Replacements in a minibinder against an Actinomycetes thioredoxin domain-containing protein

The binder covers a patch of helix and loops on its target, a thioredoxin domain-containing protein from Actinomycetes. A methionine, a tyrosine and a proline offer nonpolar surface there, interspersed with glycines and accompanied by several arginines.

Target sequence: MRNVSFTRRAALALPLGIVGLAGCASTDTSARYDTGYVEGSGVSTEIAVDKRGDAYDFSGETFSGETFTLSEKRGAPVVLNVWYASCAPCRKEAPDLVKLHDTYASKGVTFVGVNVRDEAGPAQAFEQKFSIPYPSIPDRDGTIMYALRGQVSPNAVPSTLVFDAKGRVAARISGLADPSILGAMIDRVLSE

Starting binder, 63 residues: GSEEELEELDKKMAERLLENPPEGVDPEEFDALYEKYKDEKGGELDYKKFTKGYFKLYYKQQQ

The two are predicted to dock like this:
Amino acid sequence: MRNVSFTRRAALALPLGIVGLAGCASTDTSARYDTGYVEGSGVSTEIAVDKRGDAYDFSGETFSGETFTLSEKRGAPVVLNVWYASCAPCRKEAPDLVKLHDTYASKGVTFVGVNVRDEAGPAQAFEQKFSIPYPSIPDRDGTIMYALRGQVSPNAVPSTLVFDAKGRVAARISGLADPSILGAMIDRVLSE
Amino acid sequence: GSEEELEELDKKMAERLLENPPEGVDPEEFDALYEKYKDEKGGELDYKKFTKGYFKLYYKQQQ
């Protein structure tokens, strides 16, 4: 059954072959960037296992003072959420992200935020208001966003990435994250 | 590959930024960024430094 996951994944990927063929895993982030396209609708992309690019890494100090390093999380999926406090769709999705964390953390999935705009005060007020159970890294200088270039556009907030156990981007949502869609993405990566 | 892929990604992004300068960045600061990283390499643009500098400039101007 688990060996069939590649076959089942490949069969499921035929309807998603456009996702793997879109070059989203390749270097063609320029298309979204150049068009000035604003992702408000939660556009979803899943990348077939054999089309995922190289592993990603970045490191940063969270608002609580702990160091997060993506490469230390190998062996399990990571969900990364790009946000800032005054972002209305970020506030709208926050309760759903909390529920997904509650479902998937016990299965070994790490959640981490990347806050692209706020000082610690406003960011932590947001975290307290929505009872966010996972840490966020401030990225006001764009260091993490630059490391994620090719997968996330600077003006696409919120954005959510799912990294597989090897640190490769397996899926992304540009815009508001539908919790059923994100949950399905996490489930597929967990079953690999 | 990754190192070669990242170099090509930086080049593609730099070329697209120059063709369609972004609305969210002060045009004078954007032009200064270009001139800085062109001049440092004797007239050939340093794509990595330019693209990385763009991200830094973009997020600075969001604050």

The binder's first helix meets target Y146, R149 and G150, while its third lies along target M145, Y146 and P154 and reaches R117. Each trial alters the running best, initially this starting design. All structures and outcomes come from computation, and none has been measured experimentally.

Trial 1. L9E puts a carboxylate in place of a first-helix leucine that rests against target R149 and G150. The variant is predicted to bind about as well as the start and is not kept. E9 only grazes G150, and in a shifted pose binder L6 and D10 pack against R149 as M13 lets go. These neighbours may compensate for the missing leucine.

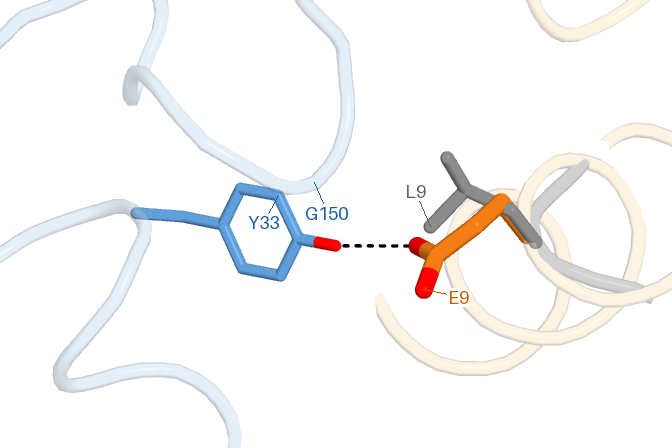
L9E near target Y33 and G150, with the old binder laid onto the new pose, the old side chain gray, the new one orange and target residues blue. Throughout, dashed lines are the polar contacts of just the one model drawn; some don't hold up in repeat predictions, and the text doesn't count them.

Trial 2. F55L replaces a third-helix phenylalanine that touches target M145, Y146, R149 and P154. The modelled interface deteriorates sharply, and F55 stays. No reliable pose emerges for the variant. Leucine is also hydrophobic, so the loss suggests that this site needs the breadth and flat face of an aromatic ring.

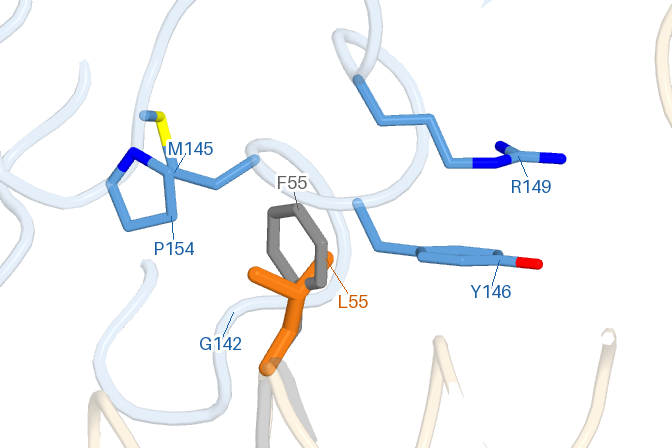
F55L laid onto the earlier pose, with target G142, M145, Y146, R149 and P154.

Trial 3. K52H exchanges a third-helix lysine lying against target Y146 for histidine. Expected affinity is essentially unchanged, and the lysine is retained. H52 also contacts Y146, and the pose shifts to give binder K48 a backbone hydrogen bond with that tyrosine. Either side chain apparently supplies adequate packing.

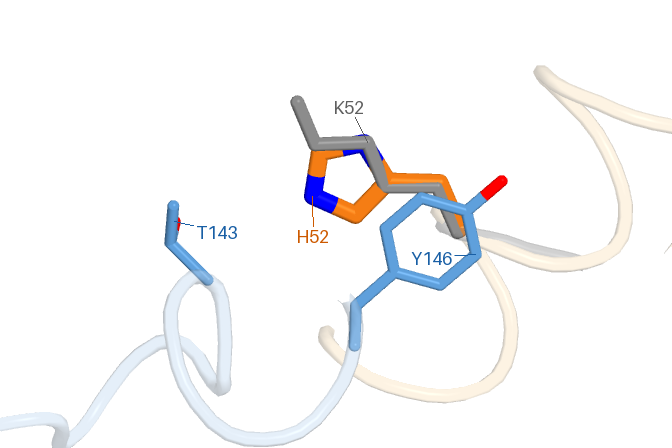
K52H beside target T143 and Y146, with the old binder laid onto the new pose.

Trial 4. E5A, K12T and R16L in the first helix accompany F55M in the third. Binder E5 sits near the like-charged target D54, K12 has no steady partner, R16 brushes target D34, and F55 covers the patch around target M145. The variant greatly underperforms in silico and is set aside. It cannot be placed with confidence. Loss of the ring would fit trial 2, but the replacements cannot be judged separately.

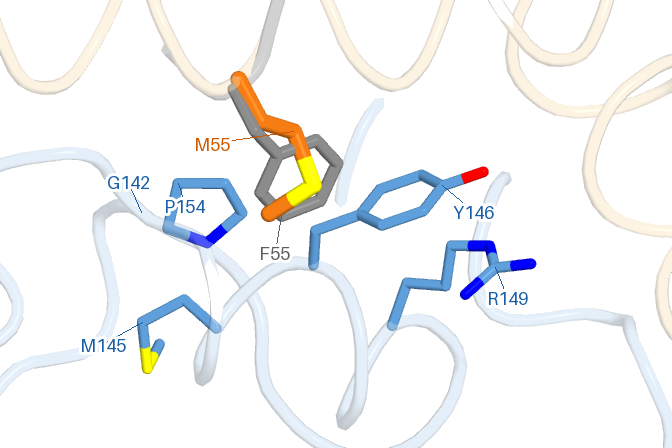
F55M laid onto the earlier pose, with target G142, M145, Y146, R149 and P154.

Trial 5. Q62Y, at the end of the third helix, replaces a glutamine that hydrogen-bonds to target R117. The variant is expected to be a much stronger binder and becomes the running best. The pose adjusts, and Y62 packs against R117. An aromatic face can lie along an arginine's chain or flat, charged tip, which probably offers more than the glutamine's hydrogen bond.

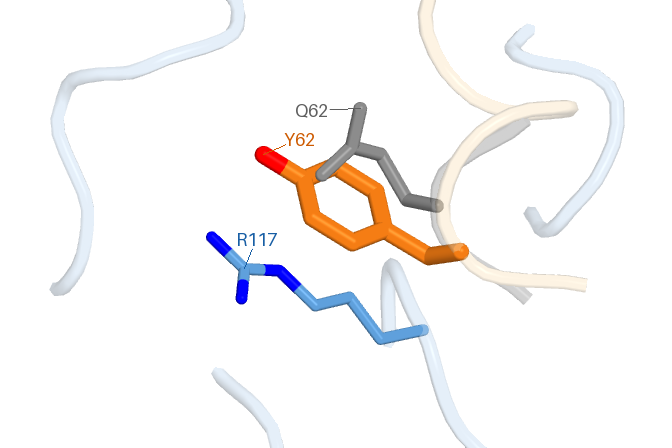
Q62Y beside target R117, with the old binder laid onto the new pose.

Trial 6. E35D shortens an acidic side chain in the second helix that has no lasting contact with the target. The modelled interface holds level, and the replacement is not carried forward. Although the pose shifts, D35 also finds no partner, which likely explains the indifference.

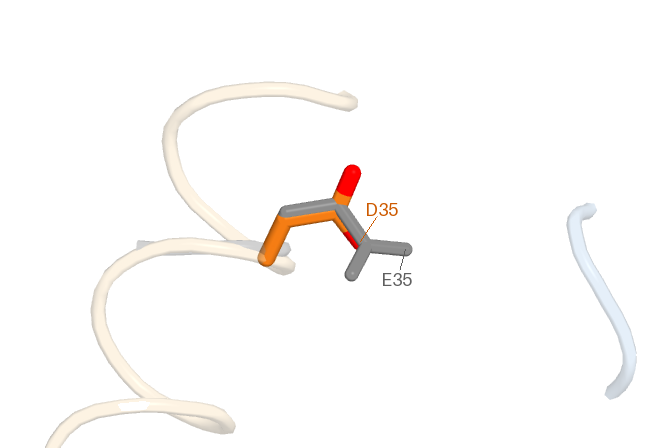
E35D with the old binder laid onto the new pose and no target residue close enough to draw.

Trial 7. D10P replaces the first-helix aspartate that forms a hydrogen bond with target Y146 and a salt bridge with target R149. This is expected to reduce affinity severely, so D10 stays. The variant has no dependable pose. Proline can make neither interaction and also tends to disrupt helices, so both effects may contribute.

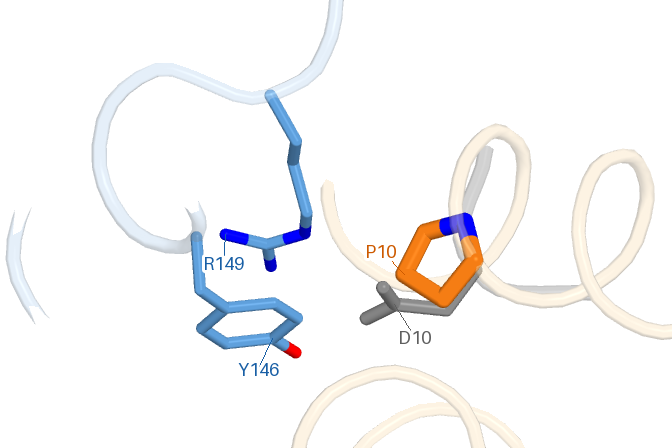
D10P laid onto the earlier pose, with target Y146 and R149.

Trial 8. D10Q puts a neutral amide in place of the same partner of target Y146 and R149. The variant is predicted to bind far worse and is dropped. Its placement is again uncertain. Since glutamine suits helices and can hydrogen-bond, the result points to a need for aspartate's charge, its shorter reach, or both.

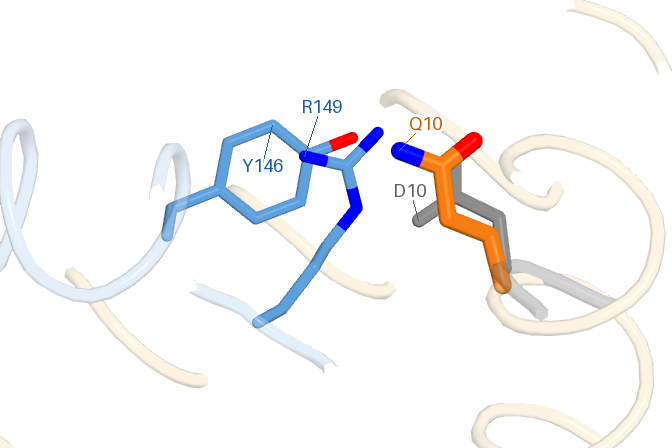
D10Q laid onto the earlier pose, with target Y146 and R149.

Trial 9. K12V, E35F, Y58Q and Y62F come together. Binder K12 and E35 lack steady contacts, while in the third helix Y58 rests on target P154 and Y62 on target R117. The modelled interface deteriorates greatly, and the running best stands. In the shifted pose, V12 meets target Y33, F35 remains unengaged, Q58 touches P154 and hydrogen-bonds to target N155, and F62 stays on R117. However, binder Y59 loses its packing and hydrogen bond with P154, and binder Q63 its bond to the backbone of target R140. These losses may outweigh the gains, though no single replacement can be blamed.

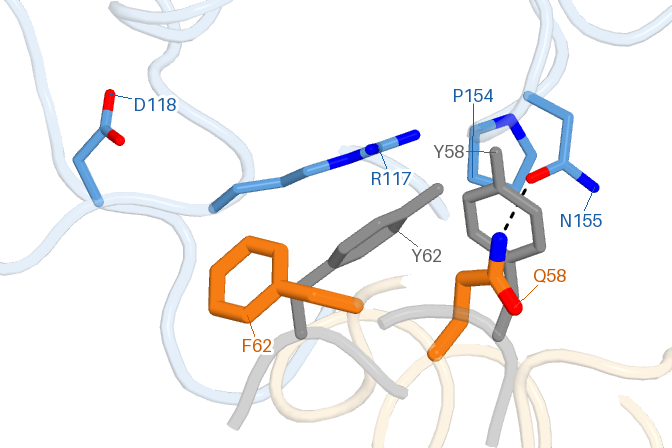
Y58Q and Y62F with target R117, D118, P154 and N155.

Trial 10. Y62N substitutes a small amide for the ring lying against target R117. The variant is expected to be a much weaker binder, and Y62 is retained. The pose moves, and N62 makes a backbone hydrogen bond with R117 without packing against it. Both amides tried here fall well short of tyrosine, suggesting that broad contact with the arginine is what counts.

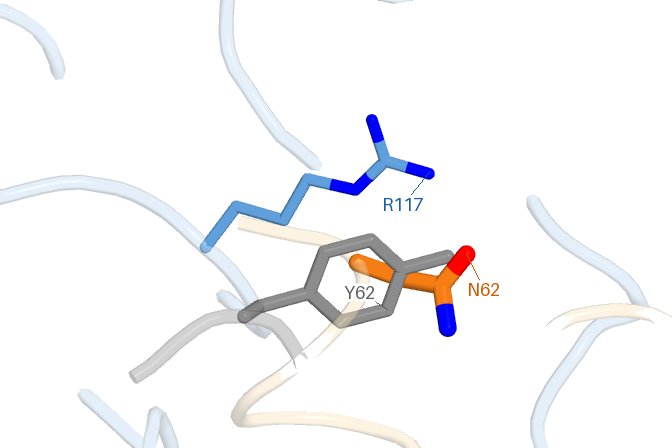
Y62N beside target R117.

Trial 11. G1K adds a long, positive side chain at the binder's amino terminus, where glycine makes no steady contact. It underperforms in silico and is not adopted. The pose shifts, and K1 forms a backbone hydrogen bond with target D54. That added contact does not explain the decline.

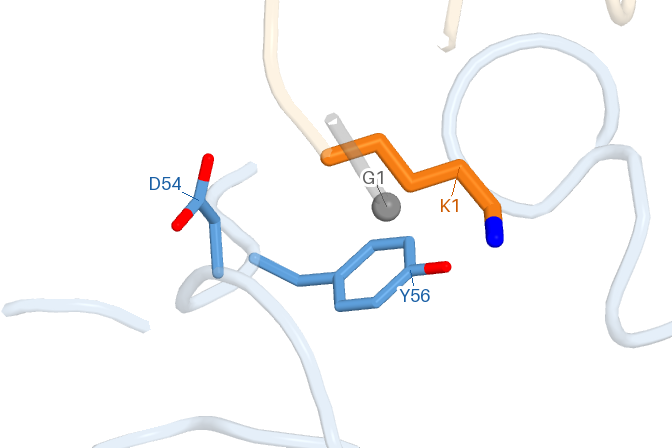
G1K with target D54 and Y56.

Trial 12. Y58F removes the hydroxyl from the third-helix ring that rests on target P154. The replacement is expected to enhance affinity and joins Q62Y in the running best. After a shift in pose, F58 packs against both P154 and target N155. The less polar ring may settle more easily on this loop, having no hydroxyl that needs water or a bonding partner.

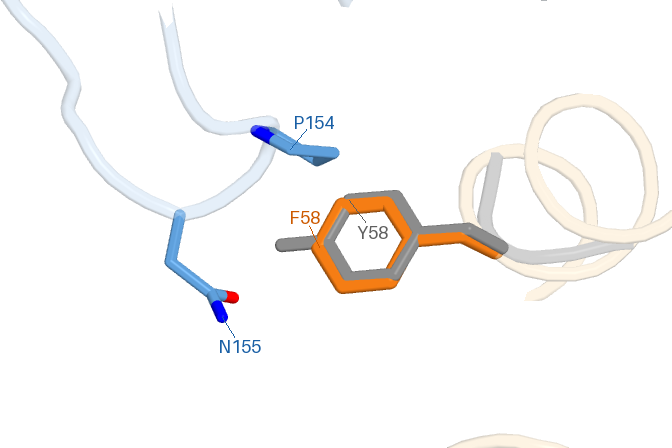
Y58F beside target P154 and N155, with the old binder laid onto the new pose.

Trial 13. E40F and G42D alter a binder loop with no steady target contact, while T51V and F55Y alter the third helix. There T51 touches target Y146, and F55 touches target M145, Y146, R149 and P154. The combination outperforms the running best in silico, and all four replacements are carried forward. The loop residues remain unengaged, V51 stays on Y146, and Y55 keeps the old ring's partners except R149. Binder L9 leaves target G150 as the pose shifts. Valine's nonpolar surface may suit Y146 while tyrosine preserves aromatic packing, but the credit cannot be divided.

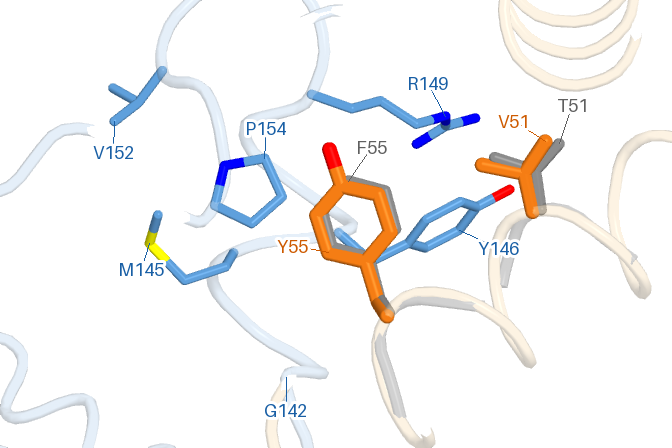
F55Y and T51V with target G142, M145, Y146, R149, V152 and P154, the old binder laid onto the new pose.

Trial 14. R16E and L18K in the first helix are combined with Y55D and Y62F. Binder R16 has no steady partner, L18 grazes target R9, Y55 covers target M145, Y146 and P154, and Y62 now hydrogen-bonds to target R117 as well as packing against it. Predicted binding is far worse, and none of the four is kept. No trustworthy pose results. A charge in place of the ring at binder position 55 is a plausible cause, although the other replacements may contribute.

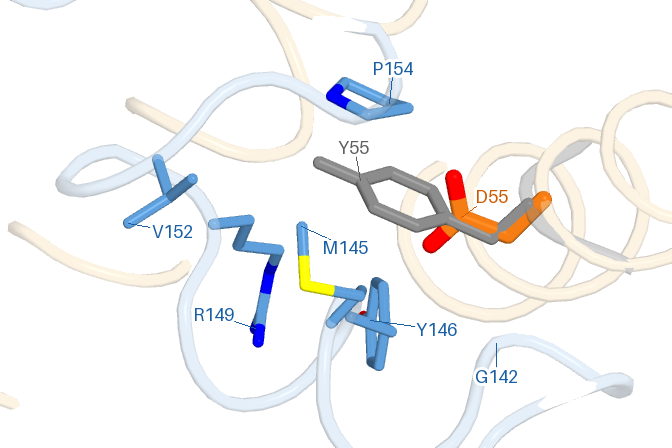
Y55D laid onto the earlier pose, with target G142, M145, Y146, R149, V152 and P154.

Trial 15. L6P and D10I change the first helix, and D31L and Y34A the second. Binder L6 lightly touches target R149, D10 bonds to target Y146 and R149, and the other two have no regular contact. The variant underperforms by a wide margin in silico and is discarded. It takes a different pose, with P6 skimming target D54, I10 against R149, and L31 and A34 still unengaged. Loss of the aspartate's polar bonds fits trials 7 and 8, though the accompanying replacements could also disturb the binder's fold.

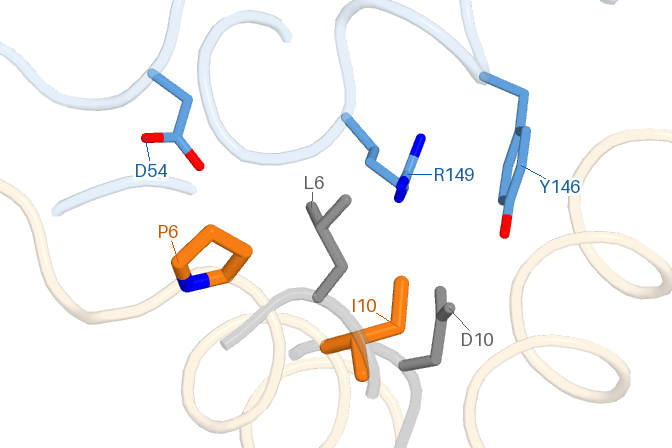
D10I and L6P with target D54, Y146 and R149.

Trial 16. Y55E exchanges the ring on target M145, Y146 and P154 for glutamate. The variant is expected to be a far weaker binder, leaving the running best unchanged. Its position on the target is unresolved. Glutamate probably both forfeits the ring's packing and brings a charge onto largely nonpolar surface.

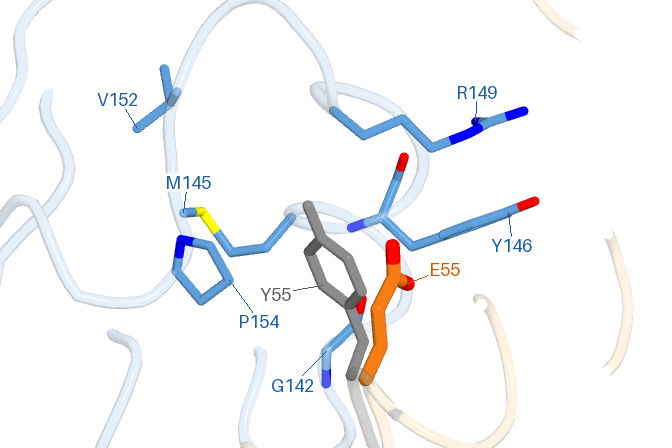
Y55E laid onto the earlier pose, with target G142, M145, Y146, R149, V152 and P154.

The best design overall is that of trial 13, carrying E40F, G42D, T51V, F55Y, Y58F and Q62Y. Its interface is modelled with confidence, and it is predicted to bind far better than the start.

Final binder: GSEEELEELDKKMAERLLENPPEGVDPEEFDALYEKYKDFKDGELDYKKFVKGYYKLFYKQYQ

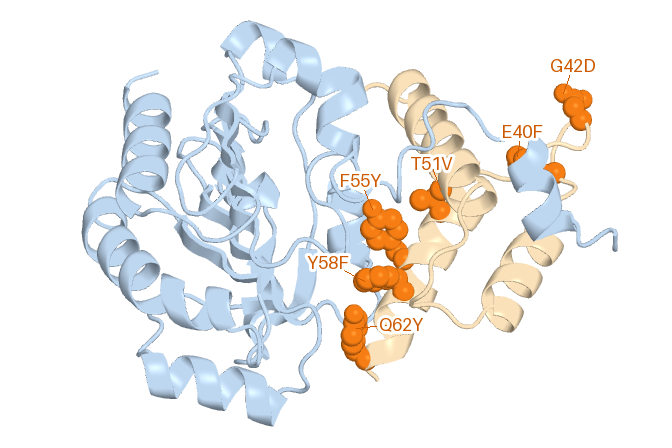
The whole final complex, with the target pale blue, the binder pale orange and side chains that differ from the start as orange spheres.

The predictions favor a row of aromatic side chains along the binder's third helix. They prefer phenylalanine or tyrosine at position 55 against target M145, Y146 and P154, phenylalanine at 58 against target P154 and N155, and tyrosine at 62 against target R117. Binder Y59, never itself replaced, packs against target V116, G142, M145 and P154 and hydrogen-bonds to the P154 backbone. In the first helix, the predictions favor aspartate at 10, bridging target Y146 and R149.

Binder positions 9, 35 and 52 tolerate the single replacements tried. The changes to avoid, on this computed evidence, are aliphatic or acidic side chains at 55, amides at 62, loss of the aspartate at 10 and, less severely, lysine at 1. An added hydrogen bond is not in itself a sign of better predicted binding, and matters less here than keeping the aromatic packing and the salt bridge.